A glutamate sits among small, mostly nonpolar side chains on one face of a pentapeptide repeat-containing protein from Emiliania huxleyi. That protein is our target, and the starting nanobody is modelled with its CDR2 loop against this glutamate and its CDR3 loop on the neighbouring surface. Nothing here is measured: the structures are predictions, and every statement about binding is inferred from them.

Target sequence: ADLSGRNLEGVDFTGVNMDCANLDGTRLKGAKFVGASGDGATFRSADALGVDFREAALVGADFRGADLRNAIFEAAVVESSSFASAKLAGSNFNEAVLSGSDFRGATGMRTMALTGAV

Starting nanobody: QVQLVESGGGLVQAGDSLRLSCAASGLTFSSLKSGWFRQAPGREREFVASIGRLGIILYGTDSVKGRFAISRDNAKNTMYLQMNSLKPEDTAVYYCAADRRLLRSGGYAYWGQGTQVTVSS

A model of the two together, with the target as the first chain:
């Protein structure tokens, strides 16, 4: 699906299958993707402040340049994903699976929670 | 080696309840996403319910959500499906499955052998 550029603030995508969806440039503040499937989905440059991705499946997802401050990725599977140049201050990746993910140029990493992340 | 063993299926009448159990060895439910799928004759396997590492629960349809309850006992390494107000359309083989990210399609999860649930009208 192509949702690029849309205002999706506060929208609840809990458990929704969004594999390969285009969410580039979206406004996602307060949205929920709890338990969602988004393998290969793109969130390039999305405004995703505080978005809830707990337990989401996000293998190969693209978050390049996204604002992910305070986003919650607790227990998410985010293998082989890109967070290049993303803003990550205050984000929570506790227990997340991060194998093969790219964080080059990301900011705010000193305040990321990473307990139990792999 | 991984083994998932379902139990609790059977023949019941419409309106009855059943509780399915899935006991695991070789894996730990609390460190994985696990759930139940079902397959009726001549139909594709469908997602029933899942419970994730944080205990977040998803259900396949609103009909299931109002009648079925998934749970997990970490101390016994056992997952359950309480099925209330059973209907003939719930007749199926019920499978438990587990994987790190258990997809709604089932994917390449570890699977049990299945337990038959038959609901007569």
């Amino acid at each position: 699906a192509d949702l690029s550029g849309r205002n999706l603030e506060g929208v609840d995508f809990t458990g929704v299958n969004m594999d390969c969806a285009n969410l580039d440039g979206t406004r996602l503040k307060g949205a929920k993707f709890v338990g969602a499937s988004g393998d290969g989905a793109t969130f390039r440059s999305a405004d995703a402040l505080g978005v809830d991705f707990r337990e989401a499946a996000l293998v190969g997802a693209d978050f390049r340049g996204a604002d992910l401050r305070n986003a919650i990725f607790e227990a998410a599977v985010v293998e082989s994903s890109s967070f290049a140049s993303a803003k990550l201050a205050g984000s929570n990746f506790n227990e997340a699976v991060l194998s093969g993910s790219d964080f080059r140029g990301a900011t705010g990493m000193r305040t990321m929670a990473l307990t139990g992340a792999v | 080696q991984v083994q998932l063993v379902e139990s609790g299926g059977g023949l019941v009448q419409a309106g009855d309840s059943l509780r399915l159990s899935c006991a695991a060895s070789g894996l730990t439910f609390s460190s994985l996403k696990s759930g139940w799928f079902r397959q009726a004759p001549g139909r594709e396997r469908e997602f029933v319910a899942s419970i994730g590492r944080l205990g977040i629960i998803l259900y396949g349809t609103d009909s299931v959500k109002g009648r079925f309850a998934i749970s997990r006992d970490n101390a016994k390494n056992t997952m359950y499906l309480q099925m209330n107000s059973l209907k003939p359309e719930d007749t199926a083989v019920y499978y438990c499955a587990a994987d790190r990210r258990l997809l709604r399609s089932g994917g390449y999860a570890y699977w049990g052998q299945g337990t038959q649930v038959t609901v007569s009208s």

Residues are numbered sequentially along each chain, without an antibody numbering scheme, which makes the target's glutamate Glu55. All edits are in the binder.

## Design 1: p.Gly52Thr and p.Leu54Ile

In CDR2, Gly52 only grazes target Glu55. Binder Leu54 rests against target Arg54, Glu55, Glu74 and Ala75, and its backbone hydrogen-bonds to Glu55.

With threonine and isoleucine in their places, the design underperforms the start in silico by a wide margin. No reliable bound arrangement emerges. Both new side chains branch close to the backbone and may crowd the loop, but their effects cannot be separated.

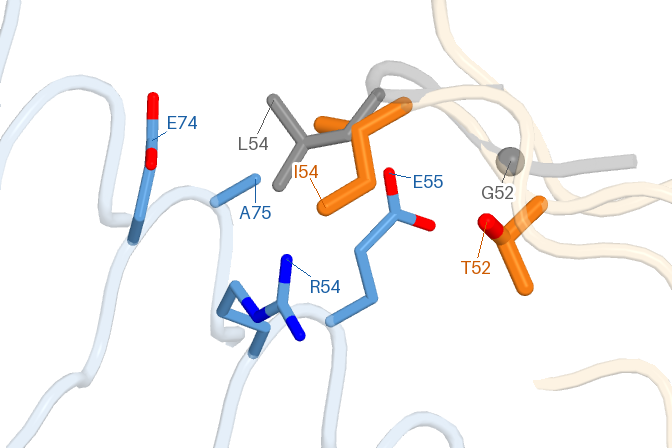
The edits p.Gly52Thr and p.Leu54Ile, with old side chains in gray, new ones in orange, and target Arg54, Glu55, Glu74 and Ala75 in blue. Only one of the repeated predictions is pictured each time, with dashes for its possible hydrogen bonds; some don't hold up in repeat predictions, and the text doesn't count them.

## Design 2: p.Leu103Lys

Lysine replaces Leu103, a CDR3 residue with no lasting contact to the target. The edit is predicted to improve binding, and it is carried forward in the best design so far.

Lys103 forms salt bridges with target Asp19 and Asp39, and both touches and hydrogen-bonds to target Ser37. Binder Gly55 also gains a backbone hydrogen bond to target Glu55. The likely benefit is a flexible, positive side chain reaching an acidic patch that leucine cannot use.

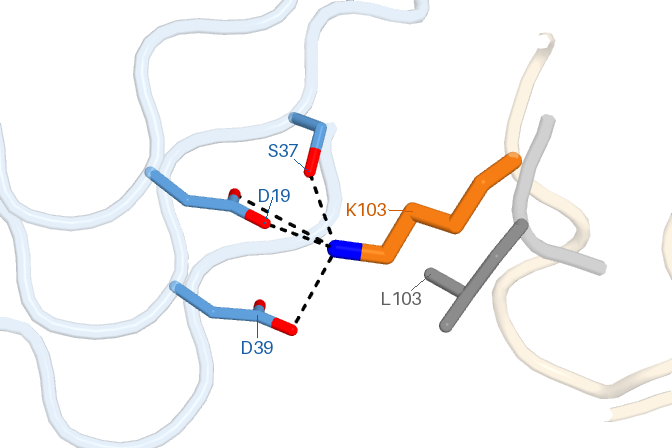
The edit p.Leu103Lys beside target Asp19, Ser37 and Asp39.

## Design 3: p.Ile56Asn

Binder Ile56, which lies against target Val34 and Glu55, becomes asparagine. This is predicted to impair binding severely.

The nanobody can no longer be placed with confidence. Asparagine is similar in size but polar, so the loss of nonpolar contact with the target's valine is a plausible cause.

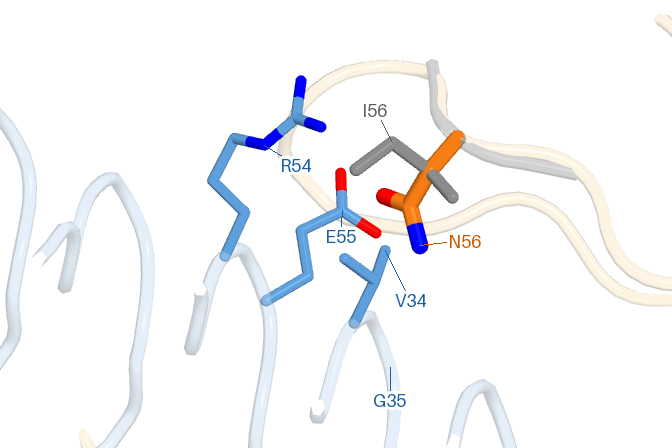
The edit p.Ile56Asn laid onto the earlier pose, with target Val34, Gly35, Arg54 and Glu55.

## Design 4: p.Arg100Met and p.Arg101Thr

These edits remove neighbouring positive charges from CDR3. Arg100 makes a salt bridge with target Glu79, while Arg101 makes one with target Asp39 and lies across Ala57, Val59 and Val77.

In silico, the design roughly matches the best design so far, and it is not adopted. Met100 touches target Val77, and Thr101 touches Ala57 and Val77. Those salt bridges appear dispensable, perhaps because nonpolar contact compensates and binder Lys103 already pairs with Asp39.

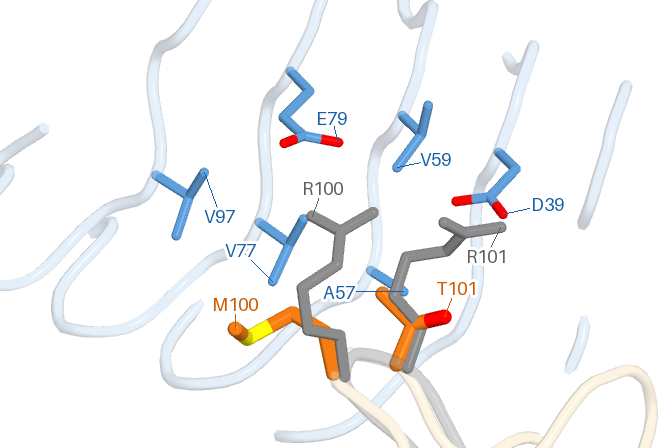
The edits p.Arg100Met and p.Arg101Thr near target Asp39, Ala57, Val59, Val77 and Glu79.

## Design 5: p.Arg100Met, p.Arg101Thr and p.Tyr108Glu

The same arginines, paired with target Glu79 and Asp39, are replaced again. This time binder Tyr108, which has no stable target contact, also becomes glutamate.

The combination outperforms the best design so far in silico, and all three edits are kept. Met100 and Thr101 make the same contacts as in design 4, so the comparison points to p.Tyr108Glu, at least in this setting. Yet Glu108 has no stable target contact either, and the contacts leave the gain unexplained.

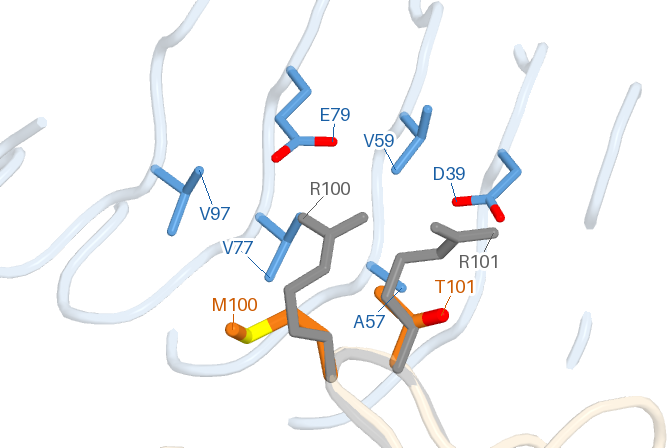
The edits p.Arg100Met and p.Arg101Thr in design 5, with target Asp39, Ala57, Val77 and Glu79.

## Design 6: p.Gly52Arg, p.Arg53Tyr and p.Leu54Met

Three consecutive CDR2 residues change. Gly52 brushes target Glu55, and Leu54 covers the patch around it. Arg53 bonds to Glu55 through its backbone, leans on target Ala75 and hydrogen-bonds to the backbone of target Glu95.

The result underperforms heavily in silico, with no dependable model of the complex. Added bulk may disrupt a close fit, though this design cannot show which edit is responsible.

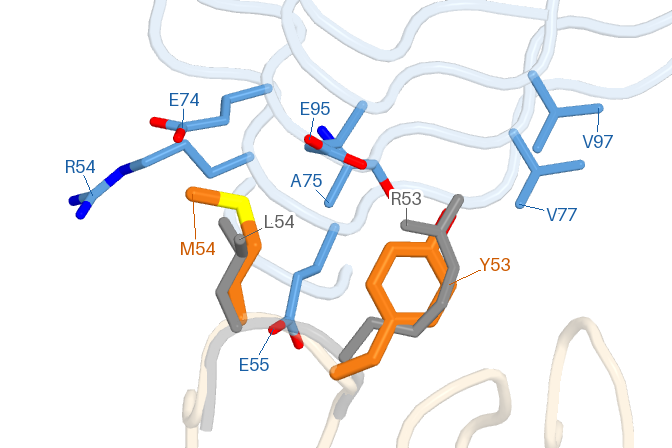
The edits p.Arg53Tyr and p.Leu54Met laid onto the earlier pose, near target Glu55, Glu74, Ala75 and Glu95.

## Design 7: p.Arg53Lys and p.Gly55Asp

Lysine replaces binder Arg53, which contacts target Glu55, Ala75 and Glu95. Aspartate replaces binder Gly55, whose backbone bonds to Glu55. Together, the edits are predicted to impair binding.

Lys53 preserves the arginine's contacts, but Asp55 loses the backbone bond and only skims the target's Glu55. Repulsion between the acidic side chains is a reasonable guess, although the lysine may contribute too.

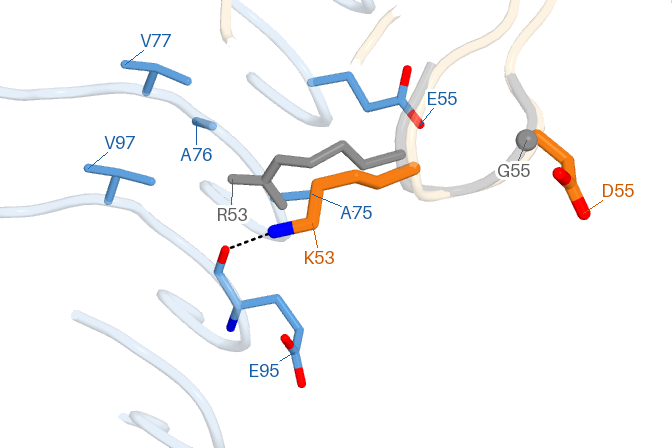
The edits p.Arg53Lys and p.Gly55Asp with target Glu55, Ala75 and Glu95.

## Design 8: p.Gly55Leu

Binder Gly55, with its backbone bond to target Glu55, now becomes leucine. Predicted binding is essentially unchanged, and glycine stays.

Leu55 retains the bond, and binder Leu58 picks up contact with target Gly35. The position apparently has room for a side chain, which makes size alone an unlikely explanation for design 7.

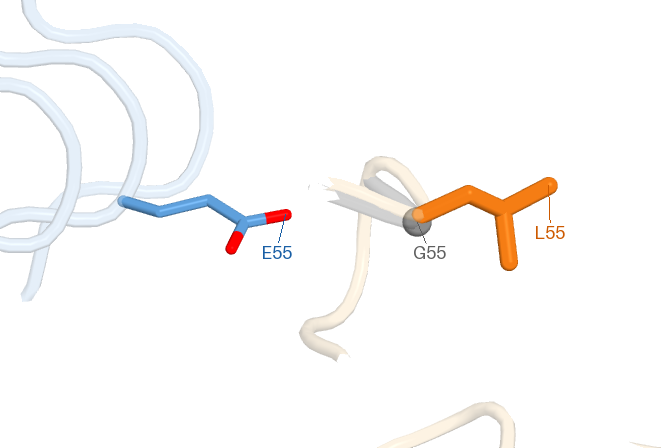
The edit p.Gly55Leu next to target Glu55.

## Design 9: p.Lys103Leu, p.Arg104Asn and p.Gly107Ser

In CDR3, Lys103 engages target Asp19, Ser37 and Asp39, Arg104 just reaches target Gly15, and Gly107 has no consistent contact. Replacing all three is predicted to impair binding greatly.

Neither Leu103 nor Ser107 holds onto the target. Asn104 settles against target Asp39 and Ala57, and binder Leu58 meets target Gly35. Losing the lysine's salt bridges is the likeliest cause given design 2, but that edit is not isolated here.

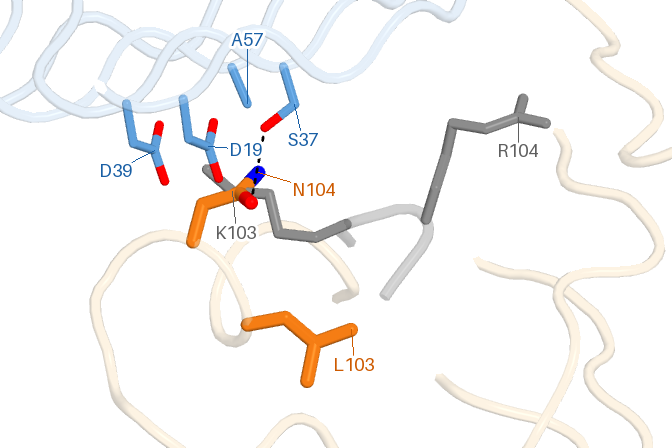
The edits p.Lys103Leu and p.Arg104Asn, with the old binder laid onto the new pose beside target Asp19, Ser37, Asp39 and Ala57.

## Design 10: p.Gly52Arg

Binder Gly52, in glancing contact with target Glu55, becomes arginine on its own. The design underperforms the best design so far by a long way in silico.

No convincing pose is found. Arginine might seem a natural partner for glutamate, but there is probably too little room here. Crowding would also fit the threonine in design 1.

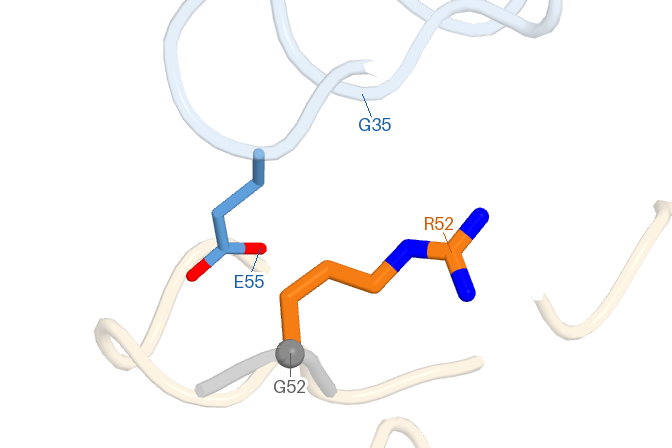
The edit p.Gly52Arg laid onto the earlier pose, with target Gly35 and Glu55.

## Design 11: p.Leu54Gly and p.Ile56Gly

Glycines replace binder Leu54 and Ile56, which between them touch target Val34, Arg54, Glu55, Glu74 and Ala75. The prediction is sharply impaired binding.

The complex has no well-defined arrangement. The edits remove nonpolar surface on either side of the target's glutamate, and they probably make the loop more flexible as well.

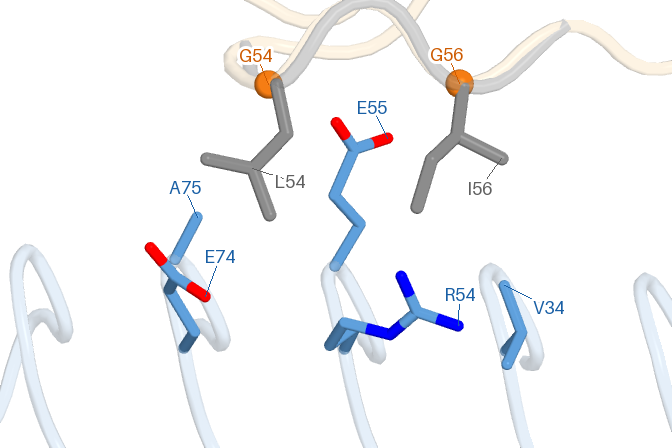
The edits p.Leu54Gly and p.Ile56Gly laid onto the earlier pose, with target Val34, Arg54, Glu55, Glu74 and Ala75.

## Design 12: p.Leu54Asn

Here only binder Leu54 changes, putting asparagine where leucine meets target Arg54, Glu55, Glu74 and Ala75. In silico, the design underperforms substantially.

Asn54 keeps the backbone bond to Glu55 but rests only on Ala75. Binder Ile56 gains contact with target Arg54, and Leu58 with target Gly35, without making up the difference. Since the backbone bond survives, the leucine's broad nonpolar contact seems to matter in itself.

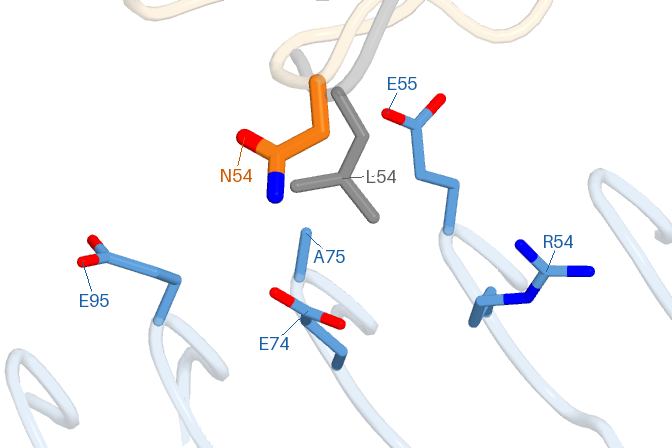
The edit p.Leu54Asn among target Arg54, Glu55, Glu74, Ala75 and Glu95.

## Design 13: p.Lys33Tyr

In CDR1, Lys33 makes only faint contact with target Gly35. Swapping it for tyrosine is predicted to impair binding severely.

Tyr33 finds no steady partner. Binder Leu58 gains target Gly35, but Gly55 loses its bond to target Glu55, Met100 its contact with target Val77, and Lys103 its hydrogen bond to target Ser37. The ring may nudge both of those loops out of place, and the lost positive charge may also count.

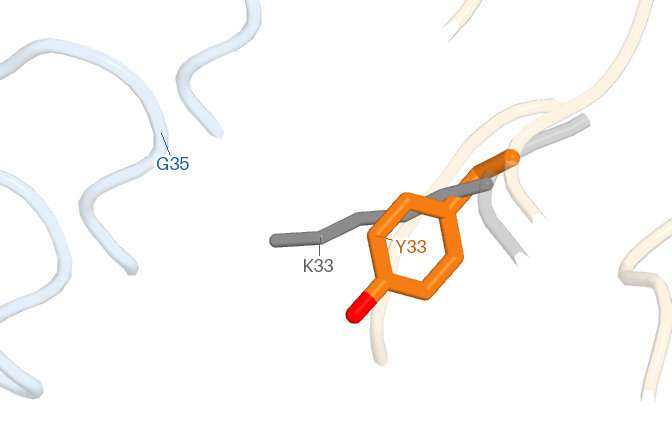
The edit p.Lys33Tyr near target Gly35.

## Design 14: p.Leu54Asp, p.Met100Leu and p.Lys103Glu

These edits span the interface: Leu54 sits by target Glu55 and Glu74, Met100 on target Val77, and Lys103 by target Asp19 and Asp39. The design underperforms dramatically in silico.

It yields no trustworthy pose. Both new acidic side chains would face acidic target residues, so repulsion is a likely factor, though each edit's share is unknown.

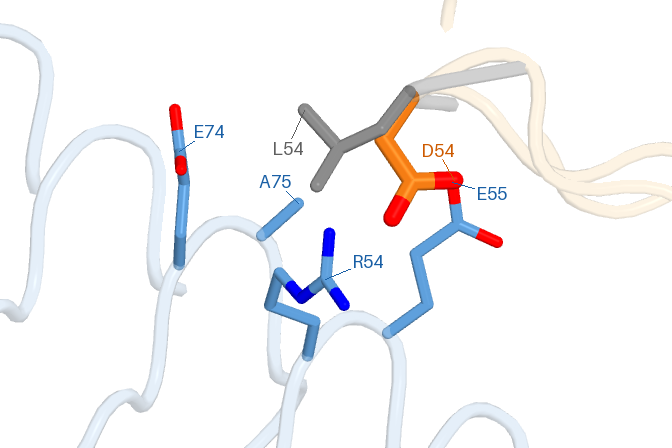
The edit p.Leu54Asp laid onto the earlier pose, with target Arg54, Glu55, Glu74 and Ala75.

## Design 15: p.Lys33Thr, p.Leu58Lys and p.Arg104Phe

Binder Lys33 and Arg104 lightly touch target Gly35 and Gly15 respectively, and binder Leu58 lies against Gly15. Changing them together is predicted to impair binding by a large margin.

The nanobody's placement becomes uncertain, leaving no contacts to interpret. A charge at position 58 may suit the target's glycine surface poorly, or the positive charges at 33 and 104 may be missed.

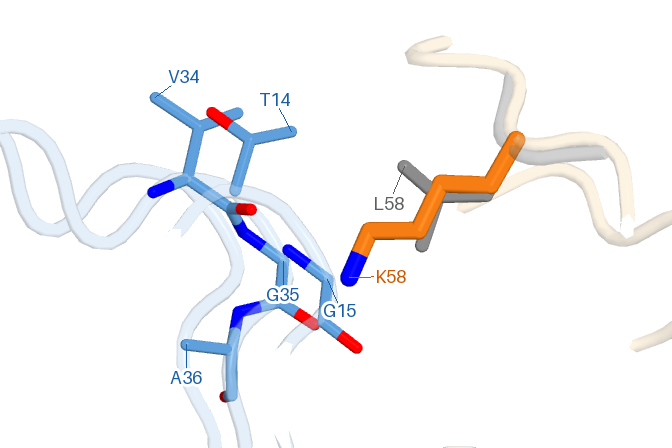
The edit p.Leu58Lys laid onto the earlier pose, near target Thr14, Gly15, Val34 and Gly35.

## Design 16: p.Lys33Arg and p.Arg104Lys

Binder Lys33 and Arg104, at the fringes of target Gly35 and Gly15, each trade one positive side chain for another. This design outperforms the best design so far in silico, and both edits are kept.

Arg33 forms a salt bridge with target Glu55, Lys104 hydrogen-bonds to the backbone of target Gly15, and binder Leu58 adds contact with target Gly35. Arginine's longer reach plausibly enables the bridge, but either edit could supply the gain.

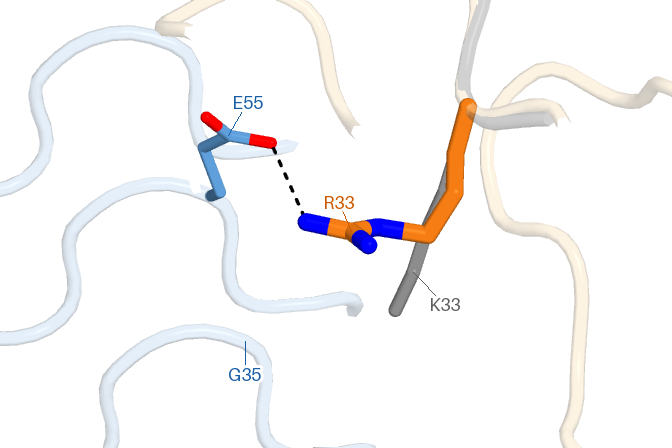
The edit p.Lys33Arg with target Gly35 and Glu55.

## What the predictions favor

Design 16 is the best overall. It far outperforms the start in silico and has a confidently modelled interface, carrying p.Lys33Arg, p.Arg100Met, p.Arg101Thr, p.Leu103Lys, p.Arg104Lys and p.Tyr108Glu.

Final nanobody: QVQLVESGGGLVQAGDSLRLSCAASGLTFSSLRSGWFRQAPGREREFVASIGRLGIILYGTDSVKGRFAISRDNAKNTMYLQMNSLKPEDTAVYYCAADMTLKKSGGEAYWGQGTQVTVSS

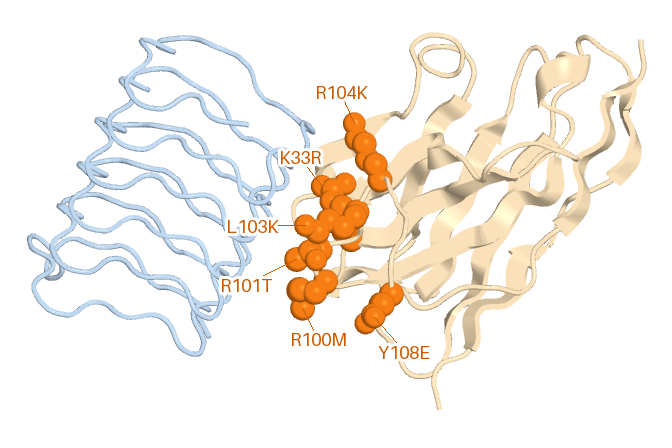
The whole final complex, with the target in pale blue, the binder in pale orange and side chains that differ from the start as orange spheres.

The predictions favor a binder whose backbone at positions 53 to 56 hydrogen-bonds to target Glu55, with nonpolar Leu54 and Ile56 alongside and tiny Gly52 leading in. Binder Arg53 reaches the target backbone at Ala75 and Glu95, Leu58 covers target Gly15 and Gly35, and position 55 accepts glycine or leucine.

Positive charge is favored in particular places: Lys103 facing target Asp19 and Asp39, and Arg33 together with Lys104 near target Glu55 and Gly15. Binder positions 100 and 101 can be uncharged residues resting on target Val77, and Glu108 helps alongside them for reasons the contacts do not reveal.

The changes to avoid, by these predictions, are bulk at binder position 52, polar or missing side chains at 54 and 56, and tyrosine at 33. Acidic residues at 54, 55 and 103 also look unfavorable, although that evidence comes only from combined edits.